User: The target is O-methyltransferase from Rhizopus oryzae, possibly a single domain of it: MLSGGLQSKFMRQLIKFFKPKNVLEIGSFTGCSAIAMGSCLLPDAKLTTLEMDTQCVKVAREYIEMAQLQDKVFVKEGLALNSLGALVKESPSLKYDFIFLDADKGNYKNYYELIMKHDLLSDHGVLVTDNSTL

The starting minibinder is: LKLLITLDISAKKEGSKDPKEEIKKPKPKVLINPKDPSERVRKLAKAVISFSKEMEEVYGLEIDINPNIYELPN

In silico complex, binder last:
Amino acid sequence: MLSGGLQSKFMRQLIKFFKPKNVLEIGSFTGCSAIAMGSCLLPDAKLTTLEMDTQCVKVAREYIEMAQLQDKVFVKEGLALNSLGALVKESPSLKYDFIFLDADKGNYKNYYELIMKHDLLSDHGVLVTDNSTL
Amino acid sequence: LKLLITLDISAKKEGSKDPKEEIKKPKPKVLINPKDPSERVRKLAKAVISFSKEMEEVYGLEIDINPNIYELPN
Repeated sequence: MLSGGLQSKFMRQLIKFFKPKNVLEIGSFTGCSAIAMGSCLLPDAKLTTLEMDTQCVKVAREYIEMAQLQDKVFVKEGLALNSLGALVKESPSLKYDFIFLDADKGNYKNYYELIMKHDLLSDHGVLVTDNSTL
Repeated sequence: LKLLITLDISAKKEGSKDPKEEIKKPKPKVLINPKDPSERVRKLAKAVISFSKEMEEVYGLEIDINPNIYELPN
């Protein structure tokens, strides 16, 4: 329950409220937020979190496994813009019920534009950002 | 109905434990959702208020987590 713990606690409440089946997080860092949200997912729901930093990916995967969430929470390594493009190409009907932007703020507009361009939100999907203007 | 929720959590002084010290909070941007907001949006507003009360009790802080809710285009 450190300074980032407050955000993680609120994100858990949003997951409990929206009960999404398919979740995307952009920006895993060490996996703390992904684990918090993942722990509140319905049994067959899944979360994909995008992270470019190899060391952060390694740490996030280790913590996800320690939390026993490796069957629901998945880290995709790479630049988020490239990873999103690849995900869409592999599955052109890809939709998320819940998307959380938690990455470098300089790219939030680019992430938003890609999300909207490829129609990545489901019909009742929700996009969540921290205190950044889109 | 697709939603955008913007959170004003990163503006908090996370090290403050003095509830008497008022942290200057940025005013959340409130956009008018549909003129007759869905039950889903009304329930979300109640959940946010309940969470804010819990966080004040647990941390002893006045926390502004009033999210801005926007309707996204199709």

Reply: All structures and outcomes here come from computation, not from experiment.

User: Does swapping the binder's leucine 7 to lysine and tyrosine 59 to asparagine make it better or worse?

Reply: Much worse, by prediction. Leu7, on the binder's first strand, rests against the target's Phe10 and Val128, while Tyr59, on its second helix, only grazes target Lys9. The variant has no reliable pose, perhaps because lysine brings a charge into a greasy site. The starting design remains the template.

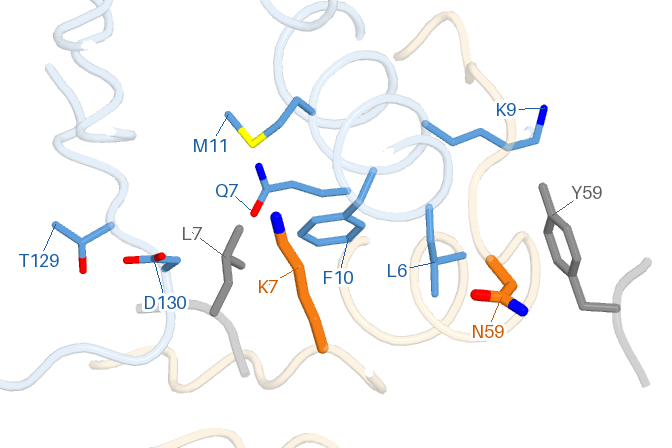
Leucine 7 to lysine and tyrosine 59 to asparagine, overlaid on the earlier pose near target Phe10 and Met11, with old side chains gray, new ones orange and target residues blue. Only one of the repeated predictions is pictured each time, with dashes for its possible hydrogen bonds; the discussion ignores those that don't recur across predictions.

User: Would threonine 6 to valine, leucine 7 to phenylalanine and serine 50 to alanine bind better or worse?

Reply: Better; predicted binding improves. Phe7 keeps leucine's contacts, including backbone hydrogen bonds to target Thr129 and Asn131, and adds packing against Met11, Phe100, Thr129 and Asp130. Val6 settles against target Thr129 and Asn131, while position 50 stays free. The ring seems to fill a hydrophobic pocket, though its share of the gain isn't isolated. This becomes the template.

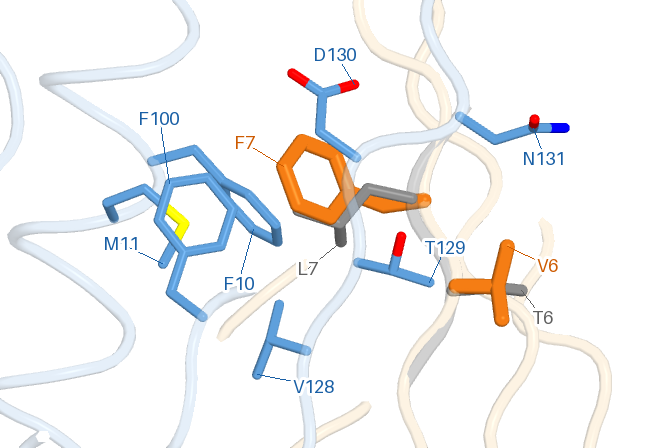
Leucine 7 to phenylalanine and threonine 6 to valine, with target Phe10, Met11, Phe100 and Thr129.

User: Should lysine 2 to arginine with leucine 3 to aspartate bind worse than the template?

Reply: Yes, far worse in the prediction. Binder Lys2 forms a salt bridge with target Asp119, and Leu3 lies against target Phe18 and Val126. The variant finds no dependable pose. Arginine keeps the charge, so aspartate on that hydrophobic patch is the likelier cause.

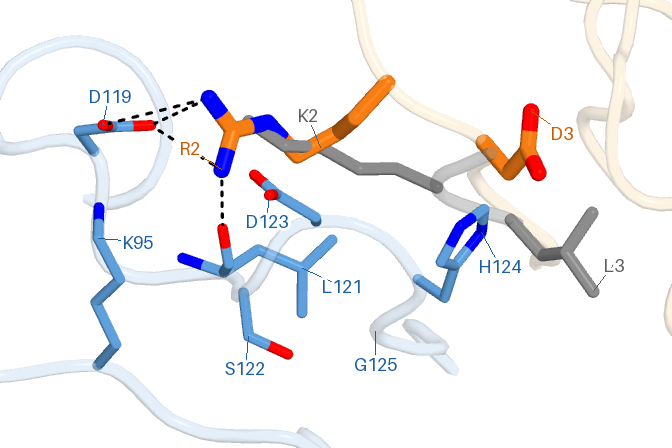
Lysine 2 to arginine and leucine 3 to aspartate, near target Asp119, Asp123 and Gly125.

User: Are leucine 1 to lysine, phenylalanine 7 to valine and leucine 44 to alanine harmful or helpful?

Reply: Harmful, as modelled. Val7 keeps the backbone bonds but packs only against target Phe10. Ala44, on the second helix, holds target Phe18 but loses Phe17, and position 1 hardly engages either way. The smaller side chains probably leave hydrophobic surface uncovered.

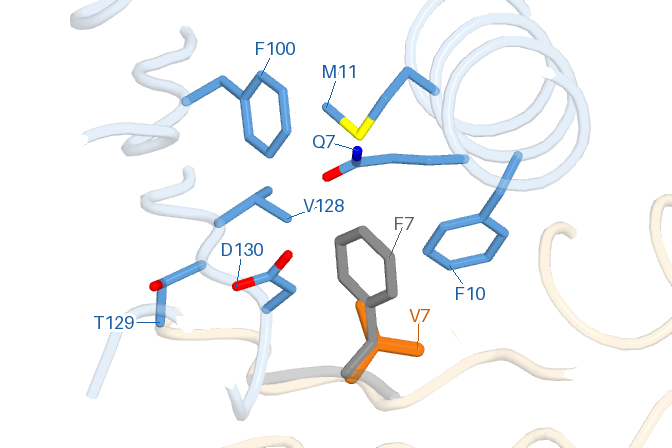
Phenylalanine 7 to valine, with target Phe10, Met11 and Phe100.

User: Do phenylalanine 7 to leucine, leucine 44 to isoleucine and isoleucine 65 to glutamate make a better or worse binder?

Reply: A much worse one is predicted. Leu7 no longer reaches target Met11 or Phe100, and Glu65, on the second strand, loses isoleucine's contact with target Phe10. Ile44 keeps leucine's partners. A carboxylate is probably poor company for Phe10's ring.

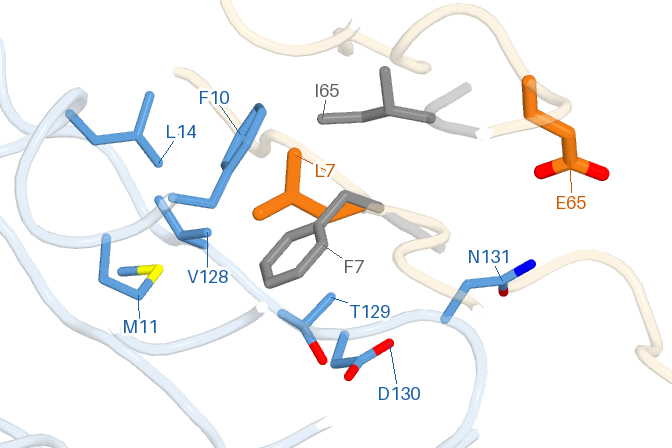
Phenylalanine 7 to leucine and isoleucine 65 to glutamate, near target Phe10, Met11 and Leu14.

User: With phenylalanine 7 to asparagine and phenylalanine 51 to tyrosine, does binding rise or fall?

Reply: Predicted binding falls steeply. In the template, Phe7 occupies the pocket and Phe51, on the second helix, covers target Lys9, Phe10 and Gln13. No credible pose emerges for the variant. Small, polar asparagine seems the greater mismatch, though tyrosine's hydroxyl may contribute.

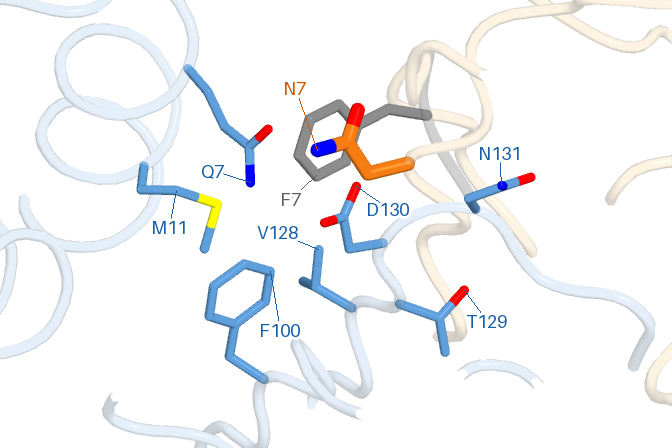
Phenylalanine 7 to asparagine, with target Met11, Phe100 and Val128.

User: Should I expect weaker binding from lysine 2 to arginine with phenylalanine 7 to leucine?

Reply: Yes, it is computed to be weaker. Arg2 preserves the salt bridge to target Asp119, but Leu7, while picking up target Gln7, gives up Met11 and Phe100. Binder Ile9 also loses its backbone bond to target Ser132. The emptier pocket is the likelier explanation.

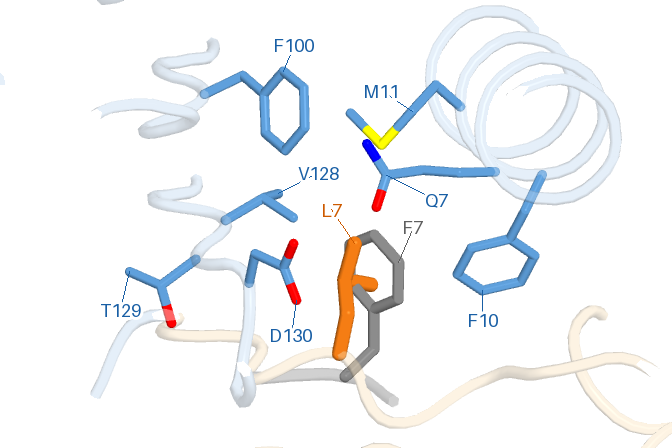
Phenylalanine 7 to leucine, with target Gln7, Met11 and Phe100.

User: Do phenylalanine 7 to arginine and leucine 72 to methionine help or harm the complex?

Reply: The predicted harm is large. No trustworthy pose remains. Leu72, in the binder's tail, only brushes target Tyr112, Met116 and Leu121, so suspicion falls on placing a charge where Phe7 sat.

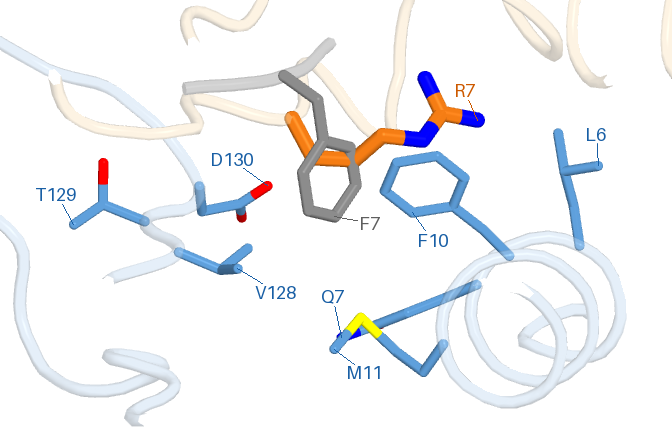
Phenylalanine 7 to arginine, near target Phe10, Met11 and Val128.

User: Is the binder better or worse with serine 10 to glutamate, leucine 44 to alanine and phenylalanine 51 to glutamate?

Reply: Far worse, by prediction. Ala44 loses target Phe17 and Phe18, while Glu51 leaves Lys9 and Phe10 and scarcely reaches Gln13. Glu10 loses serine's faint touch on target Leu6. The binder's helix appears to lose much of its hydrophobic grip.

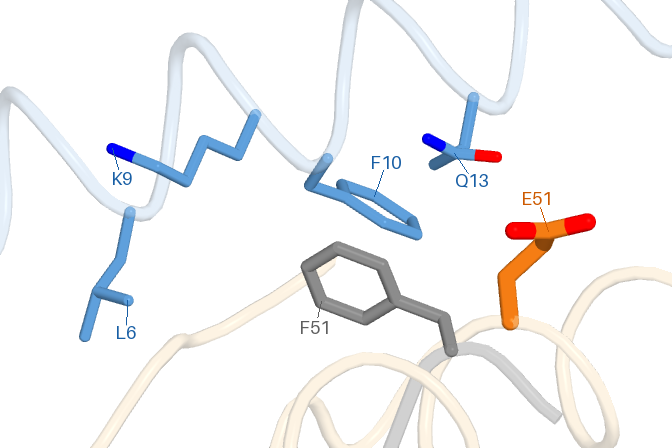
Phenylalanine 51 to glutamate, with target Lys9, Phe10 and Gln13.

User: Would isoleucine 9 to phenylalanine, alanine 11 to tyrosine and phenylalanine 51 to histidine bind better or worse?

Reply: Worse; modelled binding drops. Phe9 adds target Gln7 to Leu6 and Phe10 but loses the backbone bond to Ser132. Tyr11 meets target Leu2, and His51 keeps phenylalanine's partners. The lost bond or histidine's polarity may outweigh the added packing, but the contacts don't settle it.

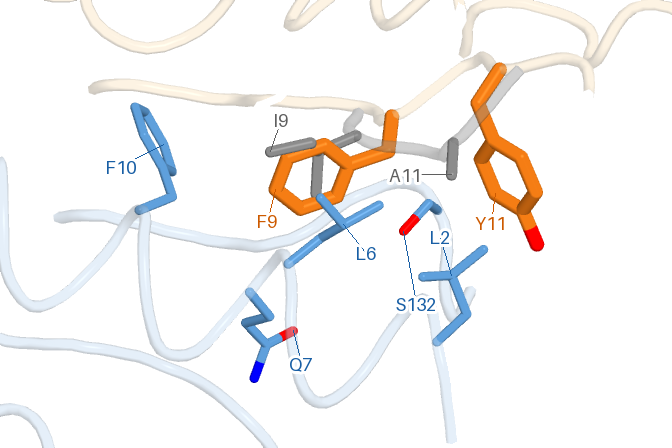
Isoleucine 9 to phenylalanine and alanine 11 to tyrosine, with target Leu2, Leu6, Phe10 and Ser132.

User: Should leucine 1 to methionine with aspartate 8 to threonine bind worse than the template?

Reply: No, it is expected to bind better. Where Leu1 barely engaged, Met1 makes backbone hydrogen bonds to target Asp123 and His124, and binder Lys2 also bonds to Asp123. Thr8 keeps target Asn131 and trades a hydrogen bond to Ser132 for packing against it. Threonine favors strands, so both ends of this strand may sit more securely. This is the new template.

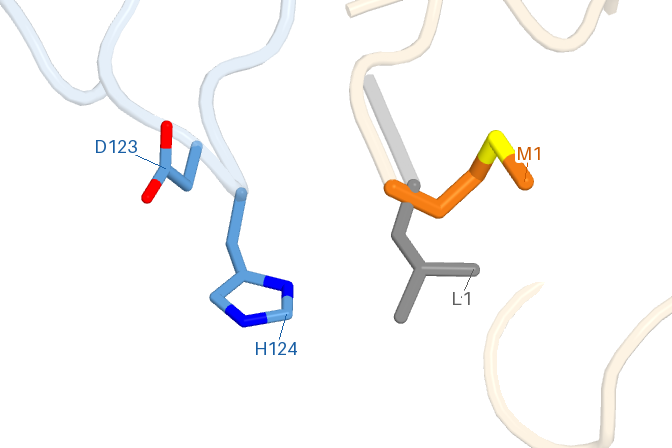
Leucine 1 to methionine, with target Asp123 and His124.

User: Are glutamate 14 to valine and asparagine 66 to proline harmful or helpful?

Reply: Neither; the prediction is roughly neutral. These binder positions, in a loop and the second strand, have no lasting target contact before or after, and small gains and losses elsewhere seem to cancel. The template stays.

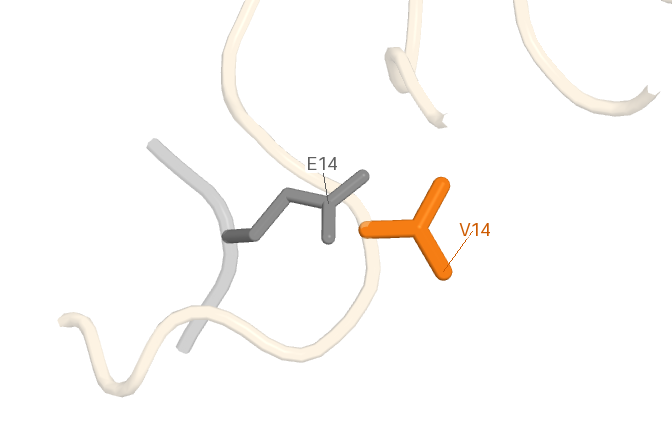
Glutamate 14 to valine, with the old binder overlaid on the new pose and no target residue close enough to draw.

User: Do leucine 4 to arginine, phenylalanine 7 to tryptophan and leucine 44 to phenylalanine make it better or worse?

Reply: Much worse, as computed. The strand slips, so Trp7 pairs with target Leu127 and Thr129 instead of Thr129 and Asn131, and leaves Phe10, Met11 and Phe100. Arg4 exchanges target Leu127 for salt bridges to Asp119 and Asp123, but nears the like charge of Lys95. Phe44 adds target Leu14 and Val126. These gains apparently cannot repay the lost alignment.

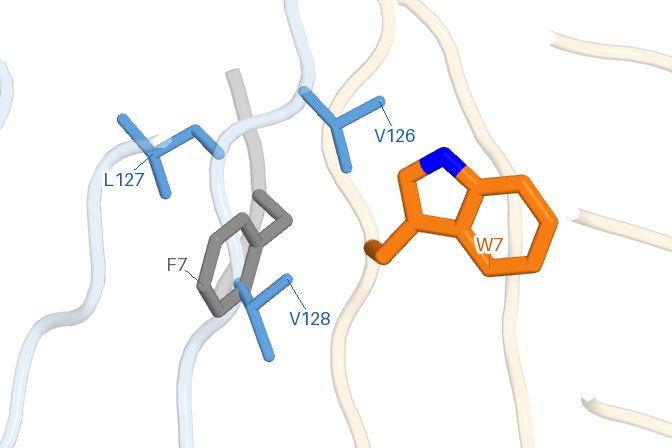
Phenylalanine 7 to tryptophan, with the old binder overlaid on the new pose beside target Val126, Leu127 and Val128.

User: Does binding rise or fall with methionine 1 to leucine, phenylalanine 7 to leucine and threonine 8 to aspartate?

Reply: It is predicted to fall. Leu1 loses the bond to target His124, Leu7 loses Met11 and Phe100, and Asp8 only skims Asn131. All three restore starting residues, and the loss may be spread along the strand.

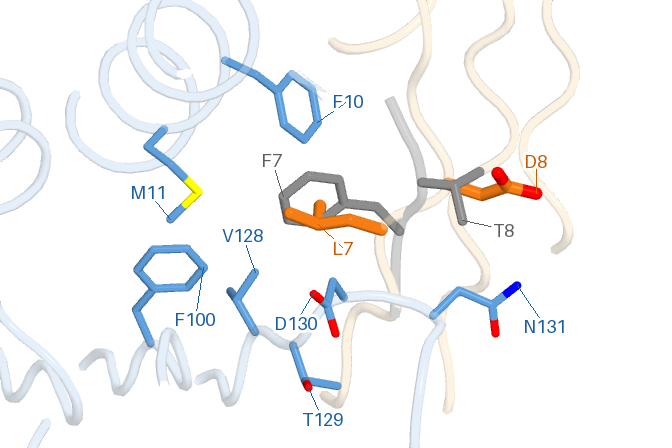
Phenylalanine 7 to leucine and threonine 8 to aspartate, with target Met11, Phe100 and Asn131.

User: Should leucine 4 to methionine, phenylalanine 7 to leucine and isoleucine 63 to leucine weaken binding?

Reply: Yes, greatly, in the model. Met4 keeps target Leu127 and adds Tyr112, and Leu63 still meets target Leu6. Leu7, however, packs only against target Phe10, and binder Val6 and Thr8 lose contacts. A looser strand may explain why such mild swaps cost so much.

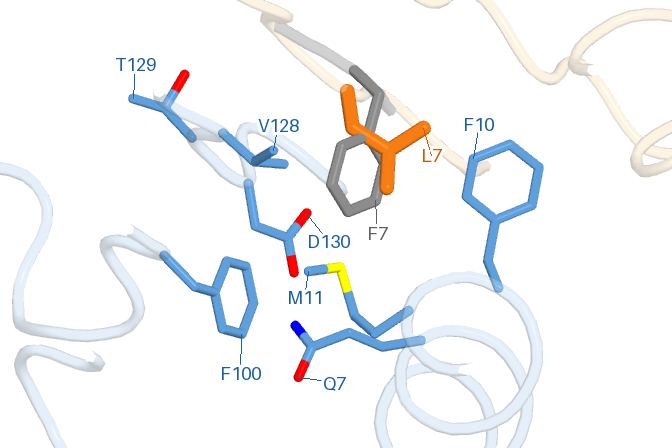
Phenylalanine 7 to leucine, with target Phe10, Met11 and Val128.

User: Do valine 6 to phenylalanine, phenylalanine 51 to alanine and tyrosine 59 to lysine help or harm?

Reply: They are predicted to do considerable harm. Phe6 finds nothing beyond valine's partner, target Thr129. Ala51 keeps target Gln13 but loses Lys9 and Phe10, and Lys59 also loses Lys9, which may repel it. Even with Phe7 present, the helix's aromatic rings seem to matter.

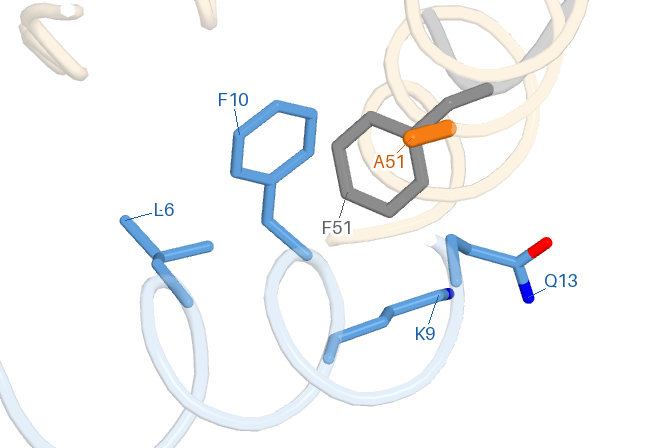
Phenylalanine 51 to alanine, with target Lys9, Phe10 and Gln13.

User: Is the binder better or worse with leucine 3 to isoleucine and phenylalanine 7 to tryptophan?

Reply: Far worse, by prediction. Ile3 keeps target Val126 but loses Phe18. The strand stays aligned, yet Trp7 lies against target Gln7, Phe10 and Asp130, missing Met11, Phe100 and Val128. Tryptophan is probably too bulky for the pocket.

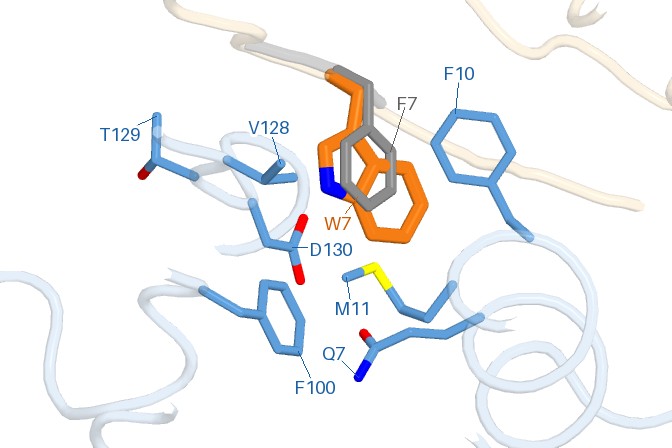
Phenylalanine 7 to tryptophan, with target Gln7, Phe10, Met11 and Phe100.

User: Would arginine 40 to glutamine with glutamate 71 to proline bind better or worse?

Reply: Better; computed binding improves. Gln40, on the second helix, keeps arginine's contact with target Phe18 and its hydrogen bond to the His124 backbone, and now packs against Val126 instead of His124. Position 71 stays off the target. Binder Lys43, Lys46 and Ala47 gain contacts with target Phe18, Phe17 and Gln13 respectively, though Leu3 loses its packing. A shorter, neutral side chain may let the helix sit closer, but proline's part isn't separated. Both swaps are kept.

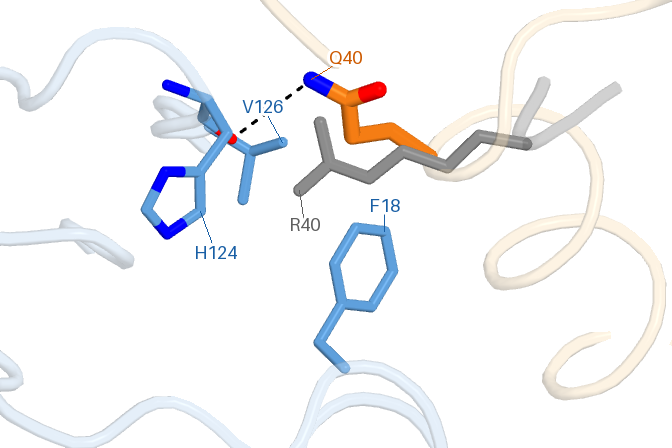
Arginine 40 to glutamine, with target Phe18, His124 and Val126.

User: Which design is best overall?

Reply: That last one, which is predicted to bind far better than the start, with a confidently modelled interface. It carries Met1, Val6, Phe7, Thr8, Gln40, Ala50 and Pro71, and its sequence is: MKLLIVFTISAKKEGSKDPKEEIKKPKPKVLINPKDPSEQVRKLAKAVIAFSKEMEEVYGLEIDINPNIYPLPN

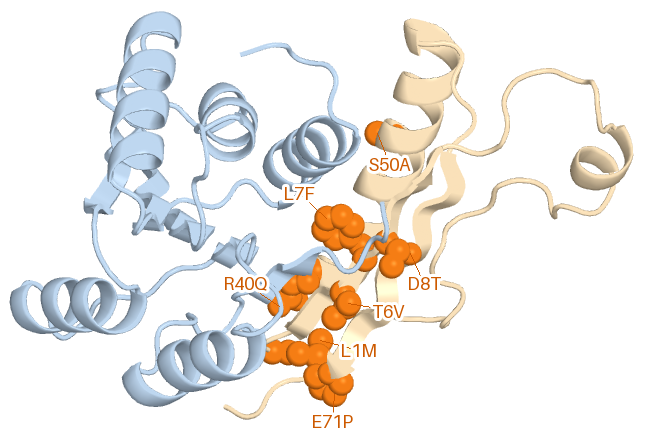
The final complex, with the target pale blue, the binder pale orange and side chains that differ from the start as orange spheres.

User: What does this target want from a binder?

Reply: The predictions favor a binder strand whose backbone pairs with the target from Asp123 to Ser132, with phenylalanine at position 7 reaching target Phe10, Met11, Phe100 and Val128. Every variant replacing that ring fares worse, although always alongside other swaps. Around it, the favored binder has Lys2 bridging to target Asp119, hydrophobic residues at 1, 3 to 6 and 9, and threonine at 8.

They also favor a helix covering the target's Phe10, Phe17 and Phe18, using a neutral hydrogen-bonding residue at 40, leucine at 44 and aromatic rings at 51 and 59, supported by Ile65 on the second strand. They disfavor smaller, bulkier or polar residues at 7, acidic ones at 3, 51 or 65, alanine at 44 or 51, and new salt bridges that come with a slipped strand.